# Refining a nanobody against tropinone reductase I, one substitution at a time

The nanobody studied here covered a patch of tropinone reductase I where exposed strands lie beside two helices. One helix offers several lysines along with acidic and polar side chains; the strands and the second helix offer a smaller, more greasy surface. A good binder has to satisfy both characters at once.

Target, tropinone reductase I (the sequence may be one domain of it): MAQEGNGNSSRCSSHNGDNGNRWSLQGMTALVTGGTKGIGHAVVEELARLGATVYTCSRNEAEINECLKDWKSKGFRVAGSACDVSSKSEREKLMFAVSSVFHGKLNILVSLTRP

Starting nanobody: QVQLVESGGGLVQAGGSLRLSCAVSGRTFSTLDMGWFRQAPGKEREFVAGISRDDGSTYVADSAKGRFTISRDNAKNSVYLQMDSLKPEDTALYYCAALDIYFTEIQRDPSLYSYWGQGTQVTVSS

In silico complex, binder last:
């Protein structure tokens, strides 16, 4: 009963996953606000695991640096900076940085802050 | 806020060596990636070398690979560029730059660096 063969029940394949088909976000860019805790943290990790390049932010600079250091050790392509998204000037700086990093091409936006 | 002050430039003969220093103040140095850039007369500013805030990993541009070494000393809030086997084509104004955005890879695009020194001149004579 332990025939774990290469099943080709698949929807999409990538070159690094030839034994199965998984959706890939390779080449996609994403901004996730509030990515150091809770749902935001999980979203950053899942997007990066699928191959996206992710930019994230939070108000707490120490948390950003700790999360990014951890993600770097996991091989994820993530960038981040401190940003209080309730501040207009900080949001403007964030969007400039995101645009520069992604060369003006943002594919995915996940905003997890502020009613 | 953040201030970057370069030193160590000067006139040197081809084949010689120089060590550039950049002292950083006004922000926690350990949260900055650091880079050296240069600009020769009539040319665009180009990346020379970068060093990561965390593990001290480095990247050196192909034109300087094997001849230049970047290092950092977190206790002195300083970054250094050791330049050996200098060539006349290394003549340029050398800038220290700091990057506060955390990237998992060393960034070579000058537009991403938020803080810049005033530069120190390196002149290599034949």
């Amino acid at each position: 009963m332990a025939q774990e063969g290469n099943g080709n029940s698949s929807r999409c394949s990538s070159h690094n996953g030839d034994n199965g088909n998984r959706w890939s976000l390779q080449g996609m860019t994403a901004l996730v606000t509030g990515g150091t805790k809770g749902i935001g943290h999980a979203v950053v990790e899942e997007l990066a695991r699928l191959g996206a390049t992710v930019y994230t932010c939070s108000r707490n600079e120490a948390e950003i640096n700790e999360c990014l250091k951890d993600w770097k050790s996991k091989g994820f392509r993530v960038a981040g900076s401190a940003c209080d998204v309730s501040s207009k000037s900080e949001r403007e700086k964030l969007m400039f940085a995101v645009s520069s990093v992604f060369h003006g091409k943002l594919n995915i936006l996940v905003s997890l802050t502020r009613p | 806020q953040v201030q970057l002050v370069e030193s160590g430039g000067g006139l040197v003969q081809a084949g010689g060596s120089l060590r550039l220093s950049c002292a950083v103040s006004g922000r926690t140095f350990s949260t900055l990636d650091m880079g050296w850039f240069r600009q020769a007369p009539g040319k665009e500013r180009e990346f020379v070398a970068g060093i990561s805030r965390d593990d001290g990993s480095t990247y050196v541009a192909d034109s300087a690979k094997g001849r230049f070494t970047i290092s950092r000393d977190n206790a002195k809030n300083s970054v250094y560029l050791q330049m050996d086997s200098l060539k006349p084509e290394d003549t340029a104004l050398y800038y220290c730059a700091a990057l506060d955005i955390y990237f998992t890879e060393i960034q070579r695009d000058p537009s991403l660096y938020s803080y810049w020194g005033q530069g120190t001149q390196v002149t290599v004579s034949s």

Residues are numbered sequentially along each chain shown, not by an antibody scheme. Structures and outcomes alike were computed by a prediction model, not measured, and may not reflect real binding.

In the starting model, the binder's first loop placed Arg27 in a salt bridge with target Glu61. In its second loop, Ser52 and Asp55 bonded to target Lys72, Arg53 to Asn65, and Asp54 lay against Lys69. The long third loop did the rest: Ile101 sat on Tyr55, Tyr102 on Asn65 and Leu68, Phe103 on Ala79 and Val101, Thr104 on Lys72 and Val78, and Leu112 on Ser100 and Val101. Backbone hydrogen bonds tied binder residues 102 and 104 to target Gly80 and Val78. Each round below tested substitutions on the baseline, the best design so far.

## Round 1: Asp54Gly + Asp55Gly

If Asp54Gly + Asp55Gly was made, binding to the target was predicted to be much poorer, so the baseline stayed unchanged. Before the change, Asp54 rested on target Lys69 and Asp55 formed a salt bridge with Lys72. The variant could not be placed reliably, so its contacts are unknown. Glycine has no charge to offer a lysine, which probably contributed, though the pair does not show which loss mattered more.

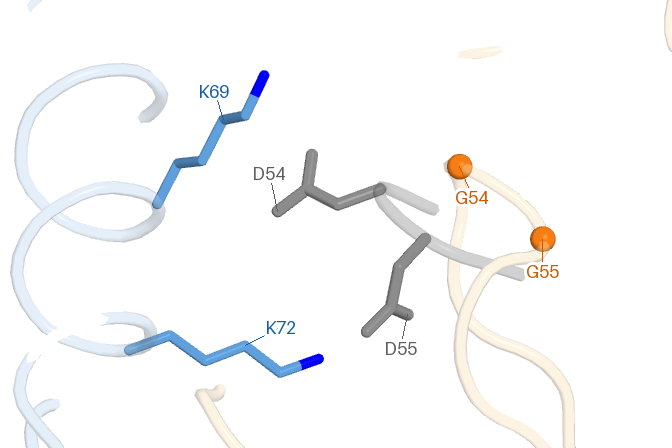
Asp54Gly + Asp55Gly in close-up, with the old side chains gray, the new ones orange, and target Lys69 and Lys72 blue. Dashes in these pictures mark polar contacts in a single prediction; the description keeps to bonds found in a majority of the models.

## Round 2: Ile101Leu + Leu112Lys

Mutant: Ile101Leu + Leu112Lys; predicted classification: strongly affinity-reducing. Neither substitution was kept. Ile101 had covered target Tyr55, and Leu112 had covered Ser100 and Val101. The model gave no dependable position for the replacements. A charged lysine is likely a poor partner for Val101, but the two effects cannot be separated here.

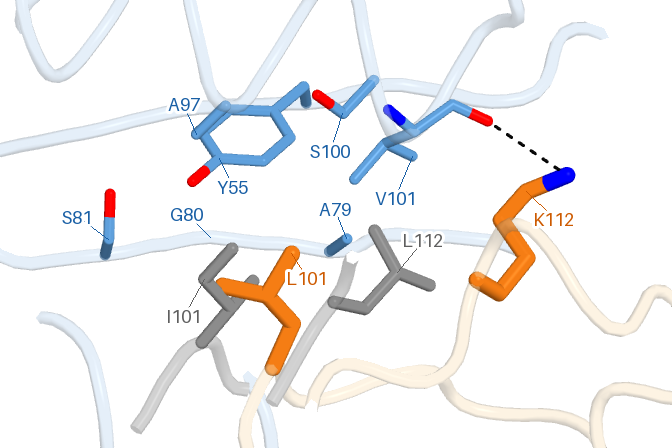
Ile101Leu + Leu112Lys beside target Tyr55, Ala79, Gly80, Ser81, Ala97, Ser100 and Val101.

## Round 3: Ile101Arg + Tyr102Thr

With Ile101Arg + Tyr102Thr, the binder was predicted to bind the target far less avidly, and the baseline was retained. Ile101 had met target Tyr55, while Tyr102 had covered Asn65 and Leu68 and bonded to Gly80 through its backbone. No trustworthy interface emerged for the variant. Threonine is smaller than tyrosine and lacks its ring, so it probably covered less of the helix; the arginine may have done harm too.

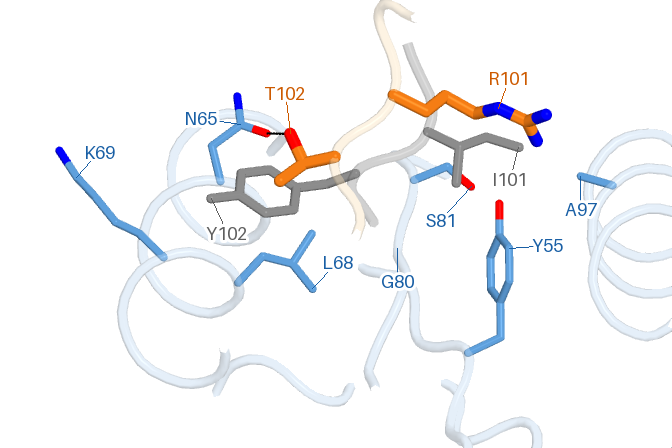
Ile101Arg + Tyr102Thr, with target Tyr55, Asn65, Leu68, Lys69, Gly80, Ser81 and Ala97 drawn.

## Round 4: Ile101Ala

Affinity for the target after Ile101Ala: predicted to be greatly reduced. The baseline kept its isoleucine. This substitution stood alone, so the loss can be assigned to position 101, where the isoleucine had rested on target Tyr55. The new contacts could not be read with any assurance, but alanine's much smaller side chain probably left part of that surface uncovered.

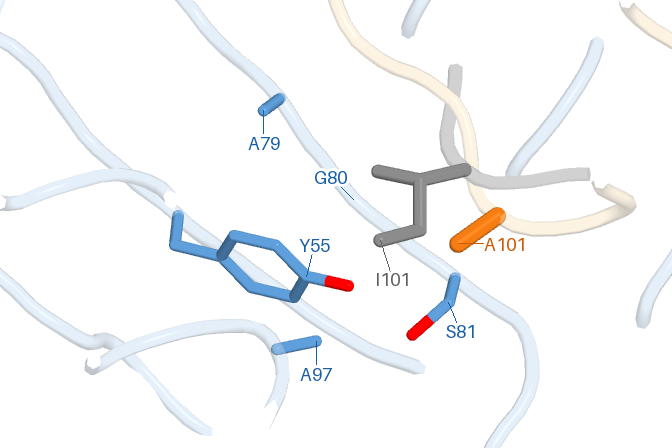
Ile101Ala near target Tyr55, Ala79, Gly80, Ser81 and Ala97.

## Round 5: Ile101Leu + Phe103Ile

In the Ile101Leu + Phe103Ile variant, recognition of the target was predicted to be poorer, so neither change was carried forward. Ile101 had touched target Tyr55, and Phe103 had packed against Ala79 and Val101. The variant's own contacts remained unresolved. Isoleucine is greasy but has no aromatic ring, which may have weakened the cover over Ala79 and Val101. The leucine could equally be to blame.

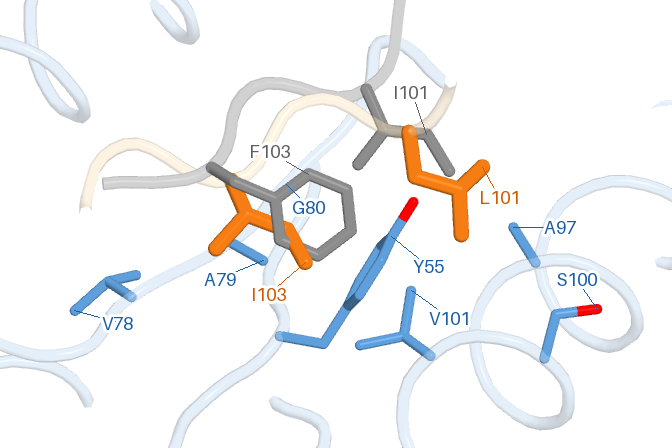
Ile101Leu + Phe103Ile, shown with target Tyr55, Val78, Ala79, Gly80, Ala97, Ser100 and Val101.

## Round 6: Tyr102Phe + Asp109Glu

If Tyr102Phe + Asp109Glu was made, binding to the target was predicted to be better, and both substitutions entered the baseline. Tyr102 had packed on target Asn65 and Leu68; Phe102 packed on Leu68, Lys69 and Lys72 and kept the backbone bond to Gly80. Asp109 had made only slight contact with His103, and Glu109 made none that lasted. Binder Thr31 also came to rest on Glu61. The contacts point towards Phe102, whose less polar ring may suit this spot, but the pair was never split.

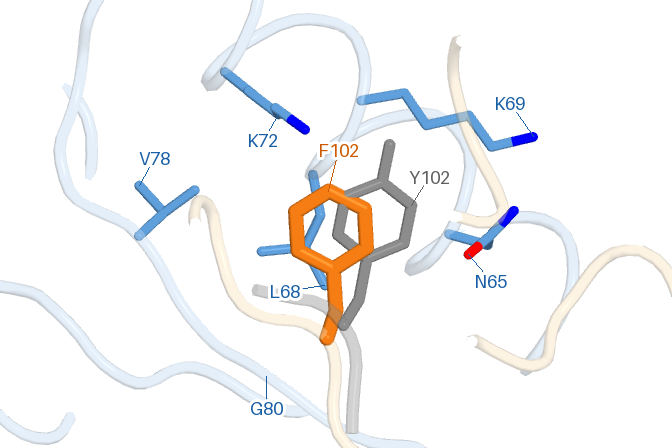
Tyr102Phe beside target Asn65, Leu68, Lys69, Lys72, Val78 and Gly80.

## Round 7: Thr31Asp + Asp55Gly

Mutant: Thr31Asp + Asp55Gly; predicted classification: strongly affinity-reducing. The baseline from Round 6 stood. There, Thr31 bonded to target Glu61 and also lay against Asn65, while Asp55 only just reached Lys72. No reliable contacts were available for the variant. An aspartate facing Glu61 would set like charges against each other, a likely cost, although the loss of Asp55 is mixed in.

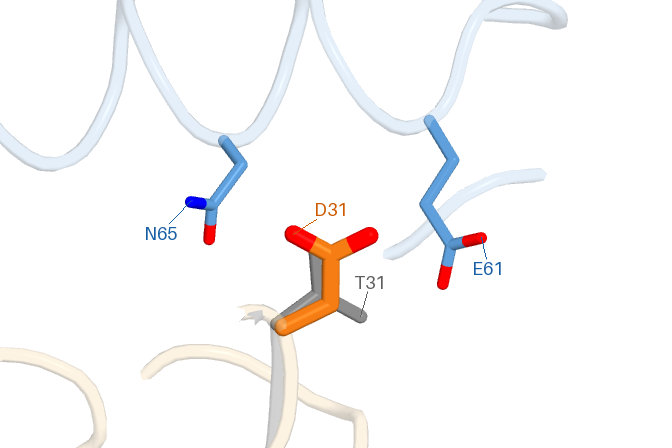
Thr31Asp, laid onto the pose of the earlier design, with target Glu61 and Asn65.

## Round 8: Ile101Ala + Thr104Ala

With Ile101Ala + Thr104Ala, the binder was predicted to bind the target far less avidly, and the baseline did not move. Ile101 had covered target Tyr55. Thr104 had packed on Lys72 and Val78, with its backbone bonded to Lys72. The variant's placement was too uncertain to interpret. Ile101Ala had already looked very harmful on its own, so this round says little about how much Thr104 matters.

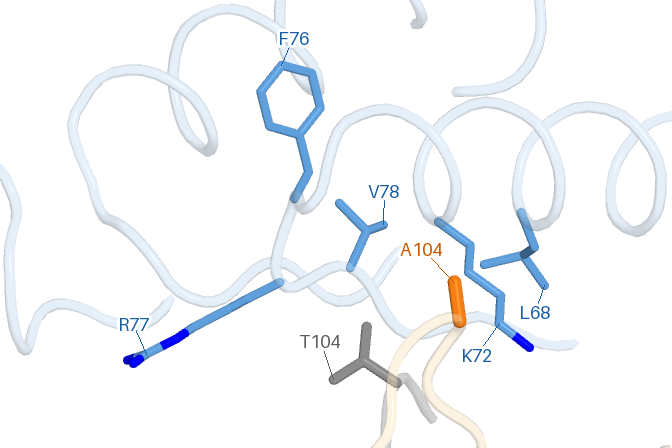
Thr104Ala among target Leu68, Lys72, Phe76, Arg77 and Val78.

## Round 9: Ile101Lys + Thr104Leu

Affinity for the target after Ile101Lys + Thr104Leu: predicted to be greatly reduced. Both original residues were retained. The isoleucine had met target Tyr55, and the threonine had sat against Lys72 and Val78. Once more, the replacements' contacts could not be established. Lysine puts a charge where a greasy side chain had been, a plausible penalty; whether leucine at 104 helped or hurt stays hidden.

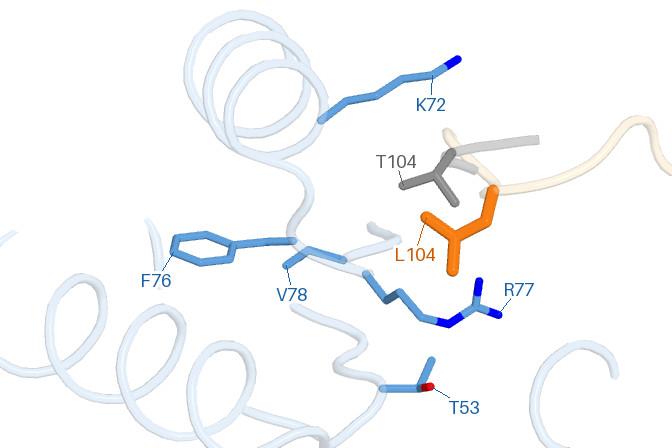
Thr104Leu with target Thr53, Lys72, Phe76, Arg77 and Val78.

## Round 10: Ser52Asn + Arg53Lys

In the Ser52Asn + Arg53Lys variant, recognition of the target was predicted to be poorer, so the baseline kept Ser52 and Arg53. Asn52, like Ser52, made only marginal contact with target Lys72. Lys53 kept the hydrogen bond to Asn65 but no longer packed on Lys69. Elsewhere, Phe102 gained Glu61 and Ile64, and Thr104 gained Leu68, but Thr31 left Glu61 and Asp54 lost its salt bridge with Lys72. That lost charge pairing may explain the decline better than anything at the substituted positions.

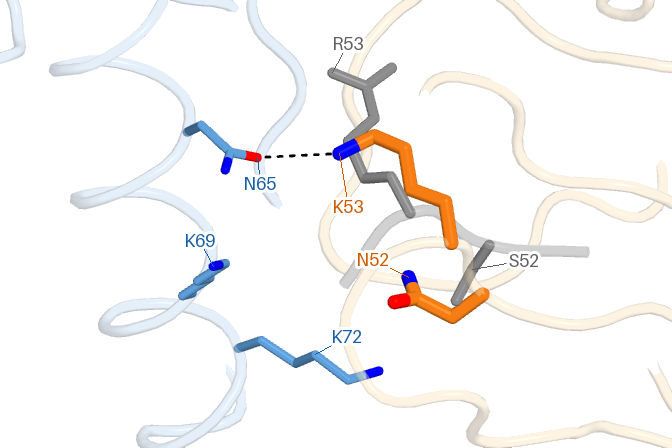
Ser52Asn + Arg53Lys facing target Asn65, Lys69 and Lys72.

## Round 11: Ser52Leu + Asp55Pro

If Ser52Leu + Asp55Pro was made, binding to the target was predicted to be much poorer, and the baseline was left alone. Both original residues had made only light contact with target Lys72, and the variant's contacts could not be determined. Leucine and proline remove a polar and an acidic group near a lysine, which probably suits it badly. Such light contacts do not fully account for so large a drop.

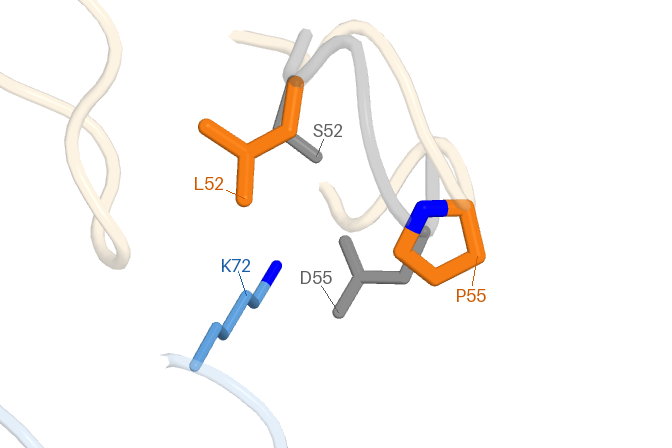
Ser52Leu + Asp55Pro near target Lys72.

## Round 12: Thr31Asp + Phe102Tyr

Mutant: Thr31Asp + Phe102Tyr; predicted classification: affinity-reducing. Thr31 and Phe102 stayed in the baseline. Asp31 lost Thr31's contacts with target Glu61 and Asn65, as might be expected when one acid faces another. Tyr102 still covered Leu68 and kept the backbone bond to Gly80, but gave up Lys69 and Lys72. Arg27 lost its salt bridge with Glu61 and Arg53 its bond to Asn65, while Glu105 gained contact with Arg77. The two substitutions' shares cannot be told apart.

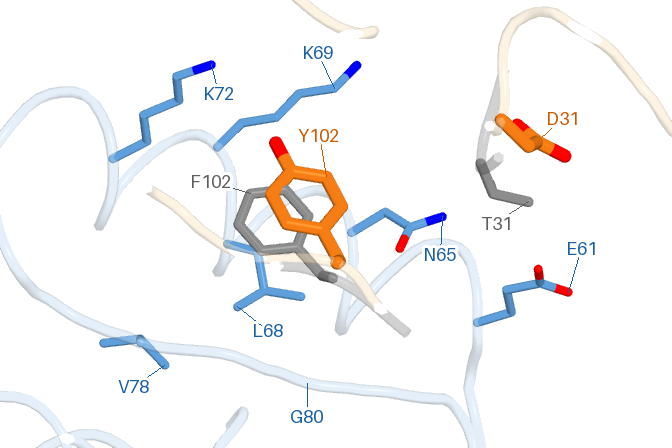
Thr31Asp + Phe102Tyr, with target Glu61, Asn65, Leu68, Lys69, Lys72, Val78 and Gly80 drawn.

## Round 13: Arg27Lys

With Arg27Lys, the binder was predicted to bind the target about as before. Without a gain, the baseline kept Arg27. Both arginine and lysine formed a salt bridge with target Glu61, and no other contact changed. Either positive charge seems to serve this acidic residue.

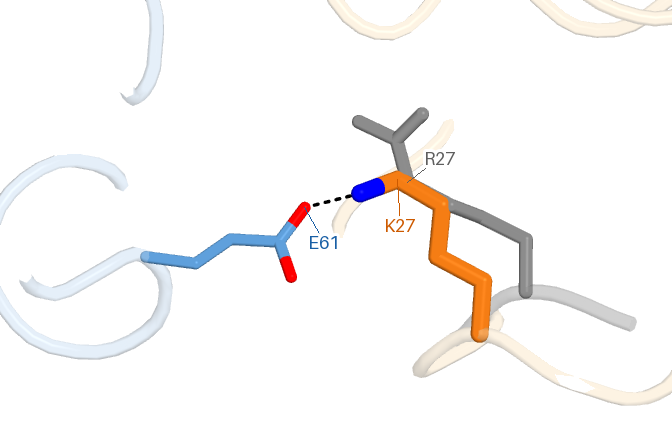
Arg27Lys opposite target Glu61.

## Round 14: Arg27Phe + Asp54Glu

Affinity for the target after Arg27Phe + Asp54Glu: predicted to be greatly reduced. Arg27 and Asp54 remained in the baseline. Arg27 had paired with target Glu61, and Asp54 had packed on Lys69 and Lys72 while forming a salt bridge with the latter. The variant could not be modelled securely. Phenylalanine cannot supply the positive charge that lysine had preserved, a likely part of the loss. Glutamate keeps the acid but is longer, and its effect is not isolated.

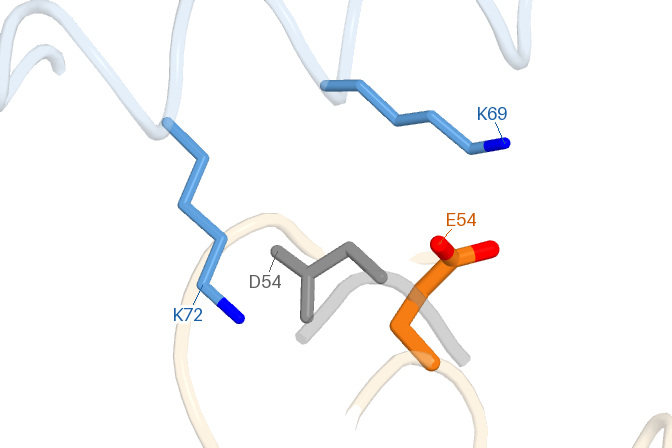
Asp54Glu beside target Lys69 and Lys72.

## Round 15: Ile101Ser + Phe103Met

In the Ile101Ser + Phe103Met variant, recognition of the target was predicted to be far poorer, and the baseline held. Ile101 had rested on target Tyr55, and Phe103 on Ala79 and Val101. What the new side chains touched could not be settled. Serine is small and polar, probably a weak replacement for isoleucine; methionine's part is unclear.

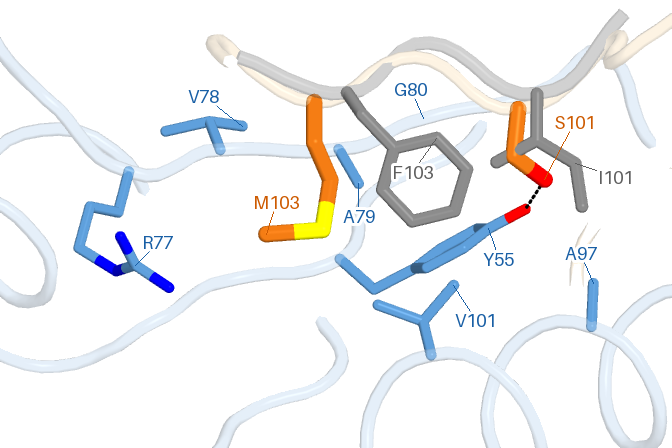
Ile101Ser + Phe103Met around target Tyr55, Arg77, Val78, Ala79, Gly80, Ala97 and Val101.

## Round 16: Glu105Trp

If Glu105Trp was made, binding to the target was predicted to be much better, and Trp105 joined the baseline. Glu105 had held no lasting contact, whereas Trp105 packed on target Thr53, Arg77 and Val78. Glu109 also gained a hydrogen bond to His103. Thr31 lost Glu61 and Arg53 lost its bond to Asn65, yet the balance was strongly favorable. The large aromatic side chain probably covered surface that had been left open.

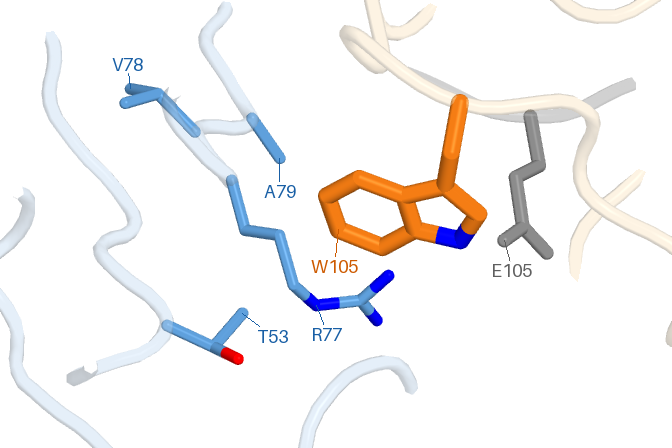
Glu105Trp against target Thr53, Arg77, Val78 and Ala79.

## Round 17: Ser57Glu + Asp100His

Mutant: Ser57Glu + Asp100His; predicted classification: affinity-enhancing. Both substitutions joined the baseline. Ser57 had barely reached target Lys72, while Glu57 formed a salt bridge with it. Position 100 made no lasting contact before or after. Arg53 regained Asn65, and Phe102 shifted from Leu68 and Lys69 to Glu61. The added acid beside a lysine is the likelier source of the gain, but a contribution from His100 cannot be excluded.

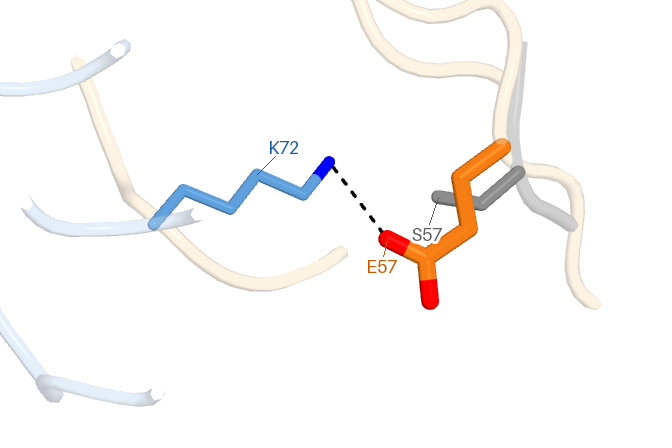
Ser57Glu next to target Lys72.

## Round 18: Ile101Leu

With Ile101Leu, the binder was predicted to bind the target less avidly, so Ile101 stayed. Leu101 left target Tyr55 and packed on Ala97 instead. Phe102 regained Leu68, but Arg53 lost its contacts with Asn65. Leucine is as greasy as isoleucine but differently branched, so shape as well as polarity appears to count here.

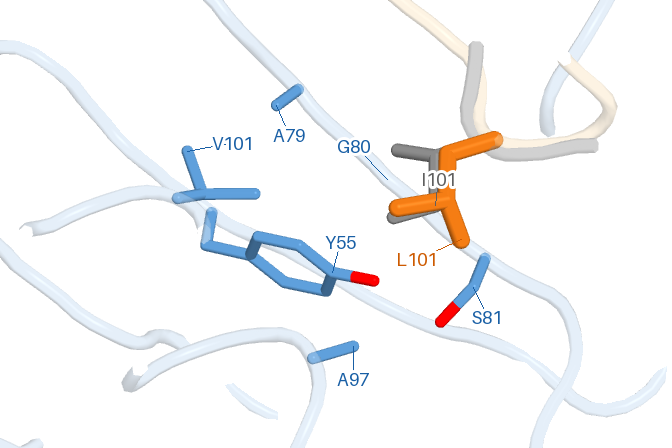
Ile101Leu with target Tyr55, Ala79, Gly80, Ser81, Ala97 and Val101.

## The best design

The overall best was the design reached in Round 17, carrying Ser57Glu, Asp100His, Tyr102Phe, Glu105Trp and Asp109Glu. It was predicted to bind far better than the starting nanobody.

Final nanobody: QVQLVESGGGLVQAGGSLRLSCAVSGRTFSTLDMGWFRQAPGKEREFVAGISRDDGETYVADSAKGRFTISRDNAKNSVYLQMDSLKPEDTALYYCAALHIFFTWIQREPSLYSYWGQGTQVTVSS

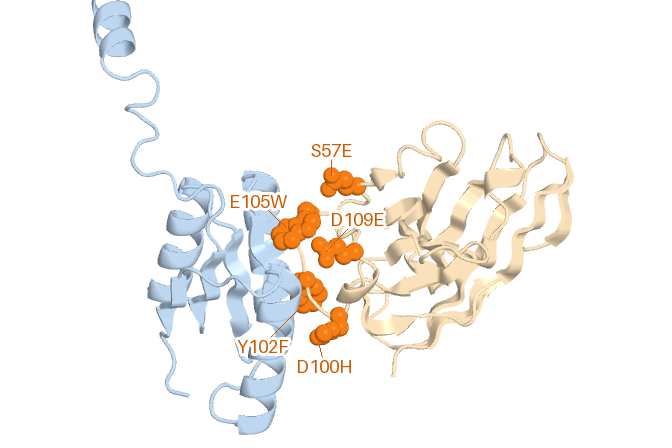
The whole final complex, target pale blue and binder pale orange, with the side chains that differ from the start, at positions 57, 100, 102, 105 and 109, as orange spheres.

## What this target wants from a binder

The predictions favored a greasy, partly aromatic third loop flanked by well-placed charges. Binder position 101 was the most closely tested: isoleucine over target Tyr55 was preferred, alanine alone was very costly, and leucine alone was poorer. Arginine, lysine and serine also failed there, though always with a partner substitution.

At 105, tryptophan over Thr53, Arg77 and Val78 was clearly favored over glutamate. At 102, the predictions leaned towards phenylalanine over tyrosine, but only in pairs. Phenylalanine at 103, threonine at 104 and leucine at 112 all sat in productive contacts; their replacements did poorly, but always alongside a change at 101, so their individual importance remains open.

Around target Lys69 and Lys72, the predictions favored acids at binder positions 54, 55 and 57. Removing Asp55 was always accompanied by a large loss, though never tested alone, and Glu57 arrived together with His100. Opposite target Glu61, a positive charge at 27 was favored, with arginine and lysine about equal. An acid at 31, near that same glutamate, is best avoided, with the caution that it was only tried in pairs. Arginine at 53 is a reasonable choice for reaching Asn65.

In short, the predictions favor matching the lysines with acids, matching Glu61 with a base, and filling the strand surface with large greasy side chains, while avoiding small or charged residues at position 101.